A tyrosine flanked by two isoleucines is the only aromatic residue in the site considered here, on the Mth938 domain-containing protein. The three lie on a strand beside a helix that carries both hydrophobic and acidic side chains, with arginines on nearby loops. The binder is a nanobody. Every structure and every effect on binding described here is computed rather than measured.

The target sequence is: MASPKIKAVSWGRMEIPDVGDGKDFKLWPGGGREWDWSETGTQHRPGIQIADVEELVVNGATAIVLSRGFQNKLRVEPAVLEYLADKNVSIYIAETREAVTIYSKLAETTPVGGLFHSTC

The starting nanobody is: QVQLQESGGGLVQPGGSLRLSCAASGFSIRNSYMSWVRQAPGEGREWVSFIDWLVGDTYYADSVKGRFTIARDNVKNTLYLLMDSLKSDDTAVYYCAKITVNSNPPAKRYWGQGTQVTVSS

In silico complex, binder last:
């Protein structure tokens, strides 16, 4: 199943035709949805949690891109790295614009998922 | 060809201090996610501390927060764990670890051989 294409990214806005437009997104092979941080209690620090990435793995992502925001303020909890390594999932972590570029390239050949944060 | 070699462990009394070192070769620690992990006898491995490659942000398990400090020397390509106020519960083999990111194939973990820390009560 194809990973959703990201049409545009700017401060506070992502456009993803097959999913919608909004600020933060979870994407996976064949789908995606807005990423509501209140679902898991995620905050910029200590950052992305295992609960934030589980859905991507369950939905078949073999590569996961984690965006850190445009100002690199969103952290990734160390447990996430351990969890993804245990699942043999390739891990990419970058500032949001670079993360979108990495994701878009991977989507051409790979079941890629991602967590995208379009503010700080 | 990634290699990690820990040193600096030993026997210490409760309340004492130790400094662990991890000499890295085959990659630059500046651009790597590096961590310290420990394993007590009969237990699984427990994450202790982590340093983020981008700006050097540091993270600690609640059990060691305020007592342990992770640091790196990018010129010497060496990771450190400064341990203060040691307790018997800190007795474990300590491993330096690297998790590969921003590469394909899937993430790979690299471990050193470990260094024993024993806190004698």

Numbering is sequential along each chain, with no antibody scheme. Initially, the binder's Y33, W47, F50, Y59 and I99 cover P78 and L81 of the target helix. In CDR2, D52 and D57 form salt bridges with target R68 and R75, respectively. In CDR3, N102 pairs with the target strand, and R109 reaches the helix's E82 and D86. Each trial mutates the best design so far, called the reference.

Trial 1 combines S35->H in CDR1 with N102->T and comes out far behind in the prediction. In the reference, S35 only grazes target E82, whereas N102 rests on target Y92 and hydrogen-bonds to the backbones of I91 and I93. The variant cannot be placed reliably. A disturbed strand pairing is a plausible cause, though the bulkier histidine may contribute.

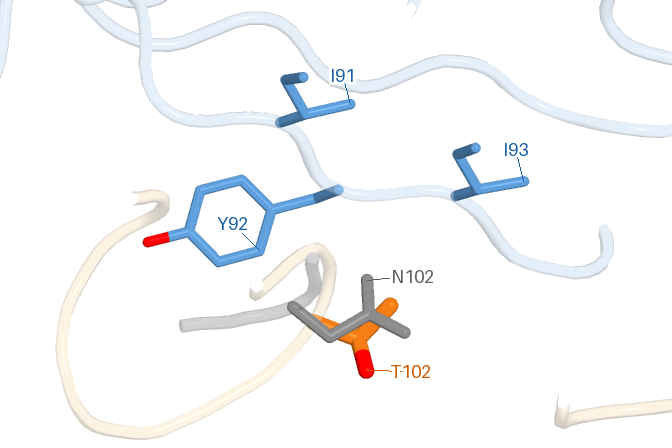
N102->T beside target I91, Y92 and I93, with the old side chain gray, the new one orange and target residues blue. Here and below, any dashes link polar atoms that lie close in one sampled model; the discussion ignores those that don't recur across predictions.

With S28->T in CDR1 and W53->G in CDR2, the modelled interaction gets stronger in trial 2. Position 28 makes no lasting contact either way, and glycine gives up only a marginal touch on target I93. Nearby, binder V55 now meets target N72, D57 forms a salt bridge with target R68, and Y59 hydrogen-bonds to the backbone of target V76. Removing the large ring may let CDR2 settle closer. Both mutations are carried forward.

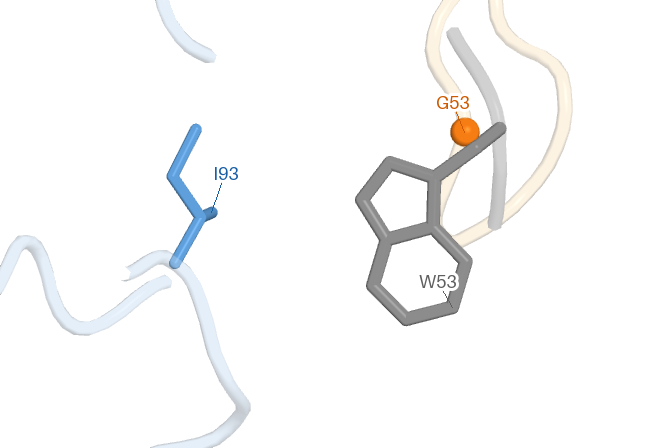
W53->G beside target I93.

Trial 3 introduces N102->F and R109->Y, and predicted binding is greatly reduced. No dependable arrangement of the complex emerges. Phenylalanine lacks asparagine's polar amide, and tyrosine cannot replace arginine's salt bridges to target E82 and D86, so either loss could be responsible.

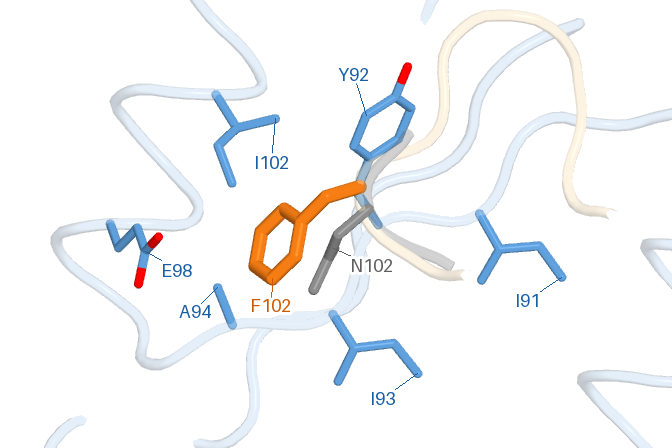
N102->F with target I91, Y92, I93 and neighbouring residues.

The mutations of trial 4, V55->G, I99->L and P105->S, are together predicted to be harmless. Leucine meets target L81 as isoleucine does, and serine preserves the hydrogen bond to target S90, which comes from the binder's backbone. Glycine loses the contact with target N72, and binder V101 leaves target Y92, at no evident net cost. The reference stays as it is.

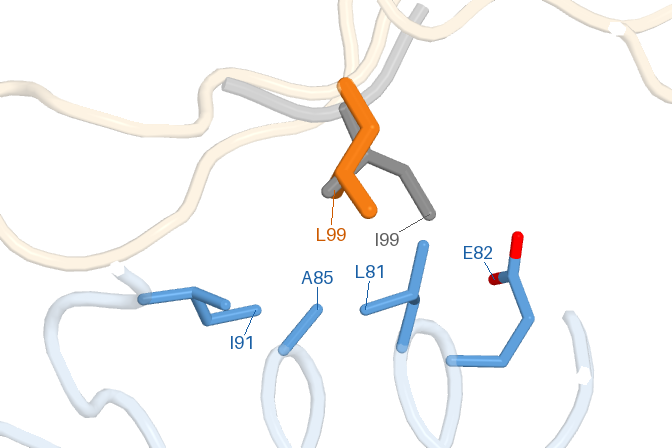
I99->L among target L81, E82, A85 and I91.

In trial 5, Y59->F, S103->T and R109->A make the modelled interaction much weaker. Phenylalanine still lies against target R75 and P78 but has no hydroxyl to bond to V76, while threonine retains the backbone hydrogen bond to target Y92. Alanine forfeits the salt bridges with the acidic helix, which seems the heaviest loss, although it is not tested alone.

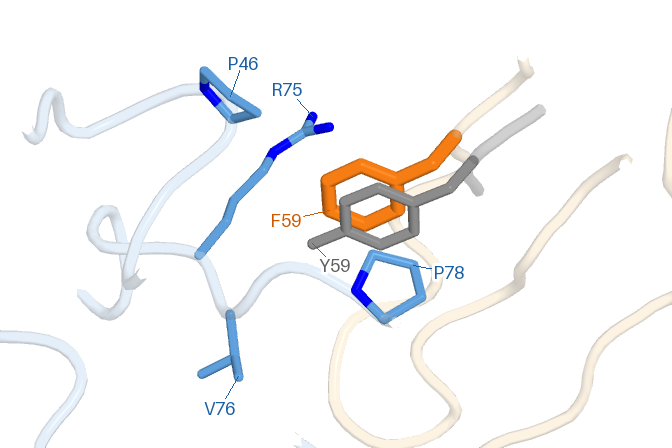
Y59->F near target R75, V76 and P78.

Trial 6 pairs L54->R in CDR2 with T100->F in CDR3, and predicted binding improves. The mutated residues' own contacts do not explain this: arginine abandons leucine's contacts with target R68 and A94, and position 100 only brushes target I91 before and after. Elsewhere, binder K108 gains contact with target A85, N88 and S90, while A107 leaves A85 and the contacts with target N72 and V76 disappear. A repositioning of CDR3 may underlie the gain. This variant becomes the reference.

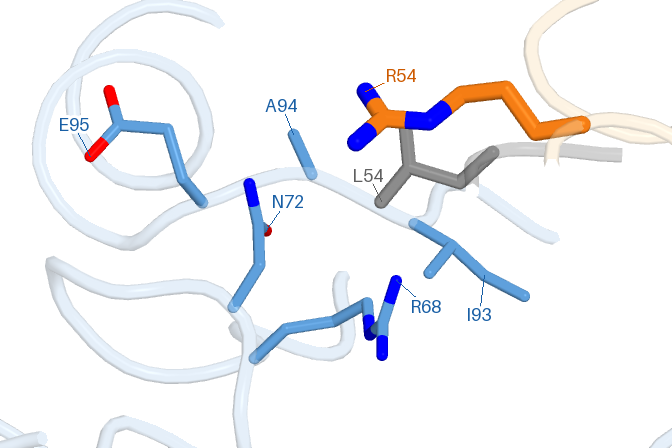
L54->R with target R68, N72 and A94 among the residues shown.

Y59->W, S103->N and K108->S leave trial 7 far behind in the prediction. Tryptophan keeps target P78 and adds R75, and position 103 remains peripheral. Lysine stretches across target A85, N88, V89 and S90, whereas serine manages only A85 and a hydrogen bond to the V89 backbone. Its shorter reach is a possible cause, as is the extra bulk at position 59.

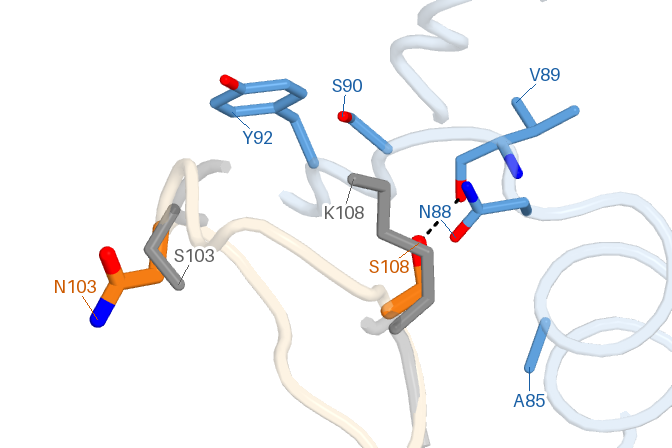
K108->S and S103->N beside target A85, N88, V89, S90 and Y92.

For trial 8, the combination of R54->I, F100->T and R109->A is predicted to be very harmful. Positions 54 and 100 have little direct contact in either design. Alanine again removes the salt bridges to target E82 and D86, and binder V101, N104 and K108 also lose contacts. The parallel with trial 5 suggests that the acidic helix needs a positive partner.

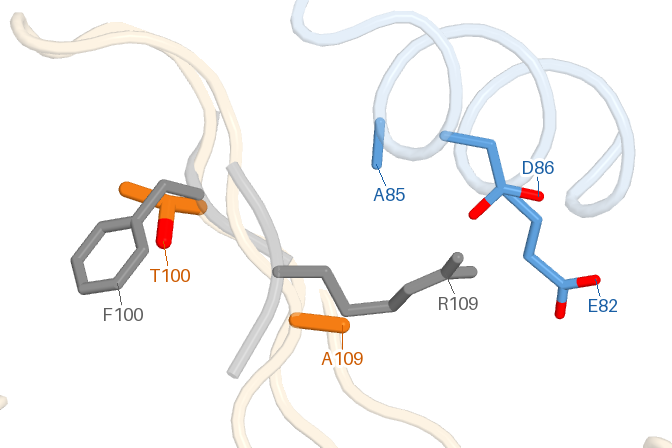
R109->A and F100->T with target E82, A85 and D86.

Predicted binding falls sharply in trial 9, which makes I99->R, N102->L and S103->Y. The variant has no trustworthy placement, so only the old contacts offer clues. Arginine puts a charge where isoleucine meets target L81 as well as E82, leucine removes the amide beside the target strand, and tyrosine adds bulk next to it.

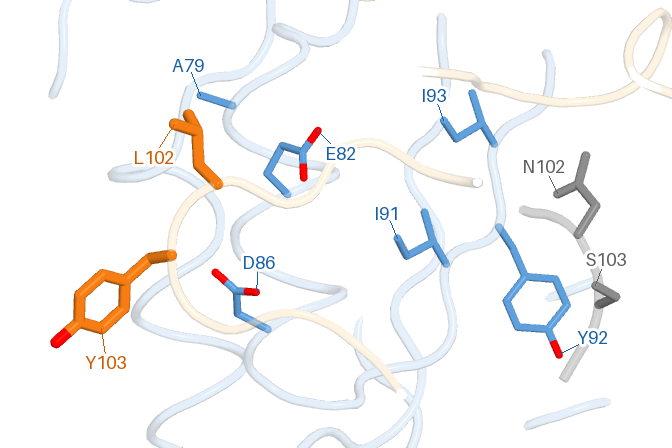
N102->L and S103->Y near target I91, Y92 and I93, with the variant laid onto the earlier design's pose.

Trial 10 tests Y59->F, F100->R and N104->E, and the modelled interaction weakens greatly. The ring at position 59 still covers target P78, and this reference has no bond to target V76 to lose. Glutamate drops asparagine's hydrogen bond to target S90, arginine finds no steady partner, and binder K108 withdraws from target A85, N88 and S90. The damage therefore appears to lie in CDR3.

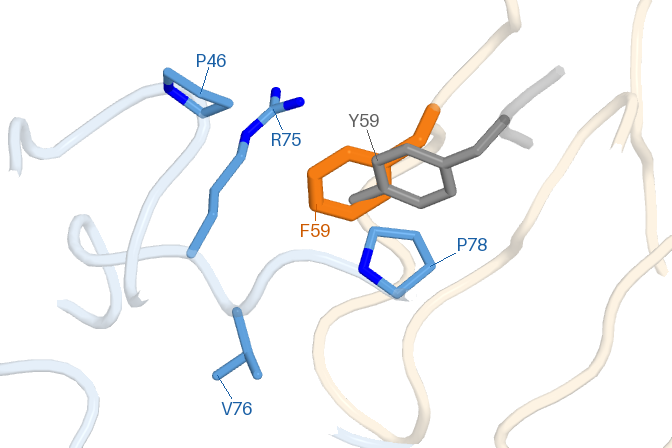
Y59->F alongside target P46, R75, V76 and P78.

F50->Y and V101->L, in trial 11, reduce predicted binding by a wide margin. Tyrosine keeps target P78 but loses L81, perhaps because a hydroxyl suits that hydrophobic surface poorly. Leucine still touches target I91 and I93, yet the surrounding CDR3 contacts shift, with binder I99 leaving target E82 and K108 leaving A85. Neither mutation can be singled out.

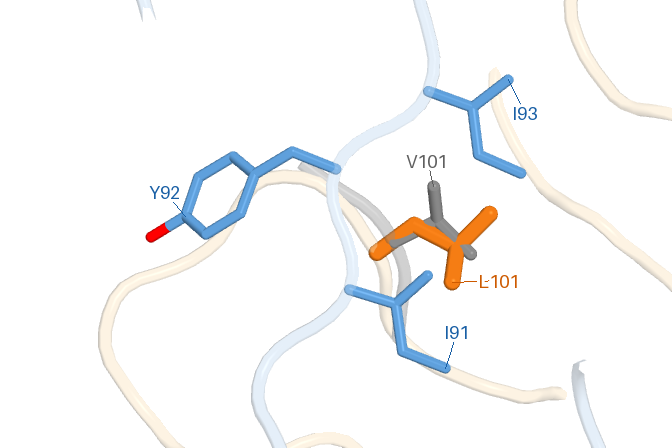
V101->L against target I91, Y92 and I93.

Trial 12 brings together R54->N, I99->Y and P105->S and comes out ahead in the prediction. Tyrosine preserves isoleucine's contacts with target L81 and E82 and adds a hydrogen bond to E82. A ring with a polar tip suits this boundary between hydrophobic and acidic surface, making it the likeliest contributor, since N54 only skims target R68 and position 105 has no steady contact. Binder S103 regains its backbone bond to target Y92 as N104 loses its bond to S90. All three mutations enter the reference.

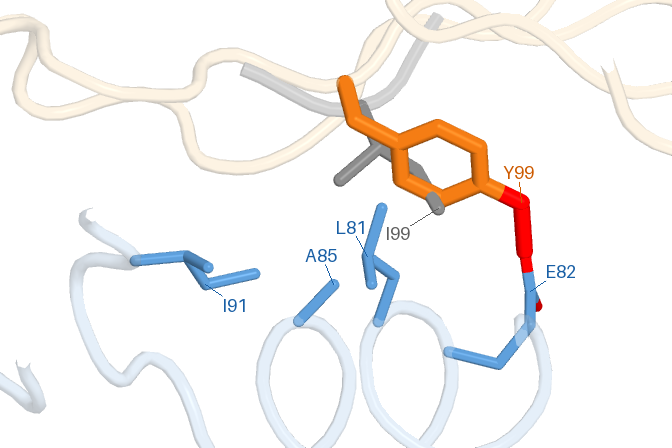
I99->Y among target L81, E82, A85 and I91.

In trial 13, Y99->H with N102->M is predicted to be strongly harmful. Histidine stays on target L81 but no longer engages E82. Methionine retains the backbone pairing with target I91 and spreads over the target's Y92, I93 and I102, but loses the hydrogen bond to the I93 backbone. The added hydrophobic contact apparently fails to repay the lost polar bonds.

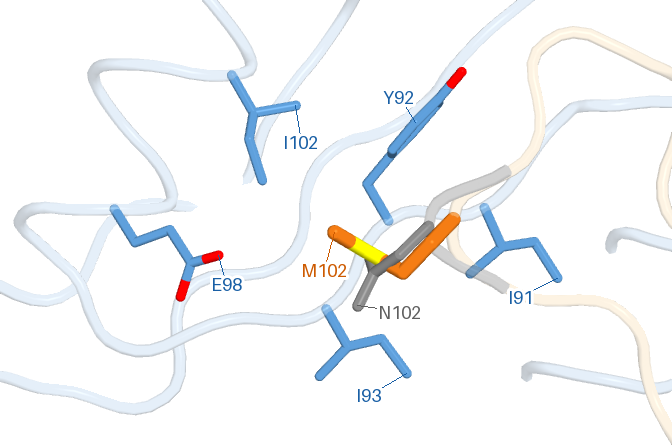
N102->M with the target's I91, Y92, I93, E98 and I102.

S35->K and K108->I make the modelled interaction far weaker in trial 14. The new lysine forms a salt bridge with target E82, but binder Y99 loses its packing against that residue, and isoleucine keeps none of K108's contacts. The new charge pair may simply compete for a glutamate that is already well served.

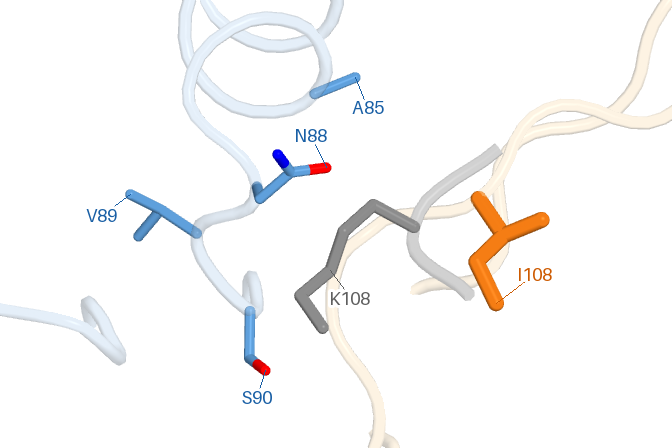
K108->I beside target A85, N88, V89 and S90.

Trial 15 applies V101->I and P106->Q, leaving predicted binding essentially unchanged. Isoleucine, which is beta-branched like valine, holds the same contacts with target I91 and I93, and position 106 remains at the fringe of target N88. The reference is retained.

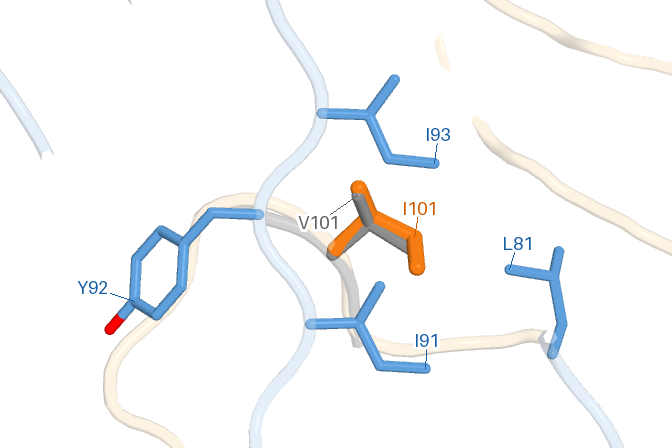
V101->I near target L81, I91, Y92 and I93.

With Y33->N, V101->T and R109->G, trial 16 ends up far behind in the prediction, and the complex has no convincing model. The mutations remove a ring from target L81 and I93, introduce a hydroxyl beside the strand's isoleucines and delete the charge facing the helix. Any of these could matter.

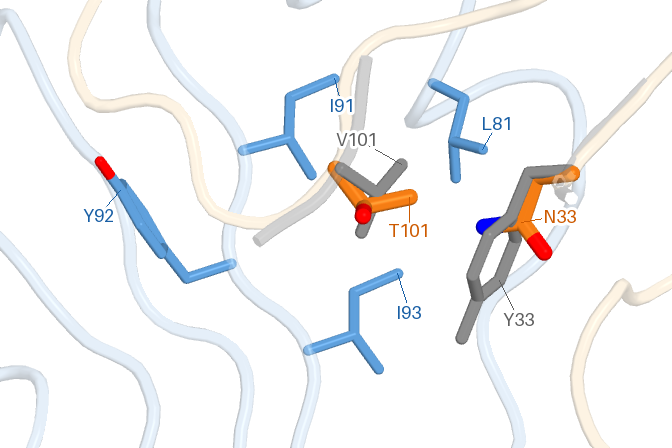
V101->T and Y33->N near target L81, I91, Y92 and I93, with the variant laid onto the earlier design's pose.

The best design overall is that of trial 12, which is far ahead of the start in the prediction and has a confidently modelled interface. Relative to the start, it carries S28->T, W53->G, L54->N, I99->Y, T100->F and P105->S.

Its sequence is: QVQLQESGGGLVQPGGSLRLSCAASGFTIRNSYMSWVRQAPGEGREWVSFIDGNVGDTYYADSVKGRFTIARDNVKNTLYLLMDSLKSDDTAVYYCAKYFVNSNSPAKRYWGQGTQVTVSS

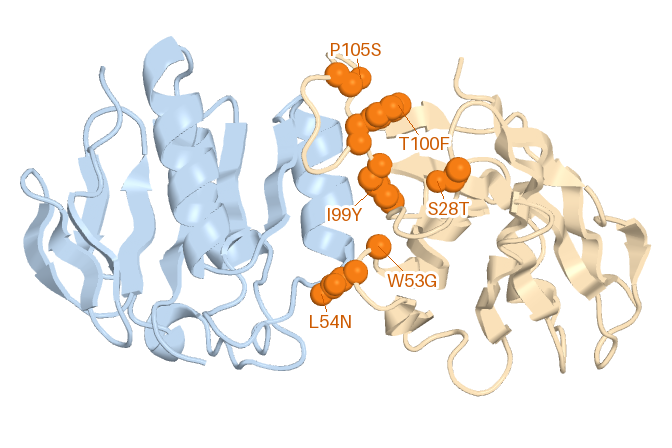
The whole final complex, with the target pale blue, the binder pale orange and the side chains that differ from the start as orange spheres.

The predictions favor a binder that engages helix and strand together. Aromatic side chains at binder positions 33, 47, 50 and 59 cover the hydrophobic surface formed by target P78, L81 and I93, with D57 pairing with target R75 at its edge. The acidic part of the helix is best met by tyrosine at 99 and arginine at 109, while a long lysine at 108 spans target A85 and N88 to S90. Along the strand, the preferred residues are a beta-branched hydrophobe at 101 and asparagine at 102, which bonds to the target backbone. Positions 105 and 106 appear tolerant, and large hydrophobic residues at 53 and 54 seem dispensable.

Because the mutations come in groups, these assignments remain inferences. The clearest things to avoid are replacing N102, removing the charge of R109 and shortening K108, since every variant that does so is predicted to bind much more weakly.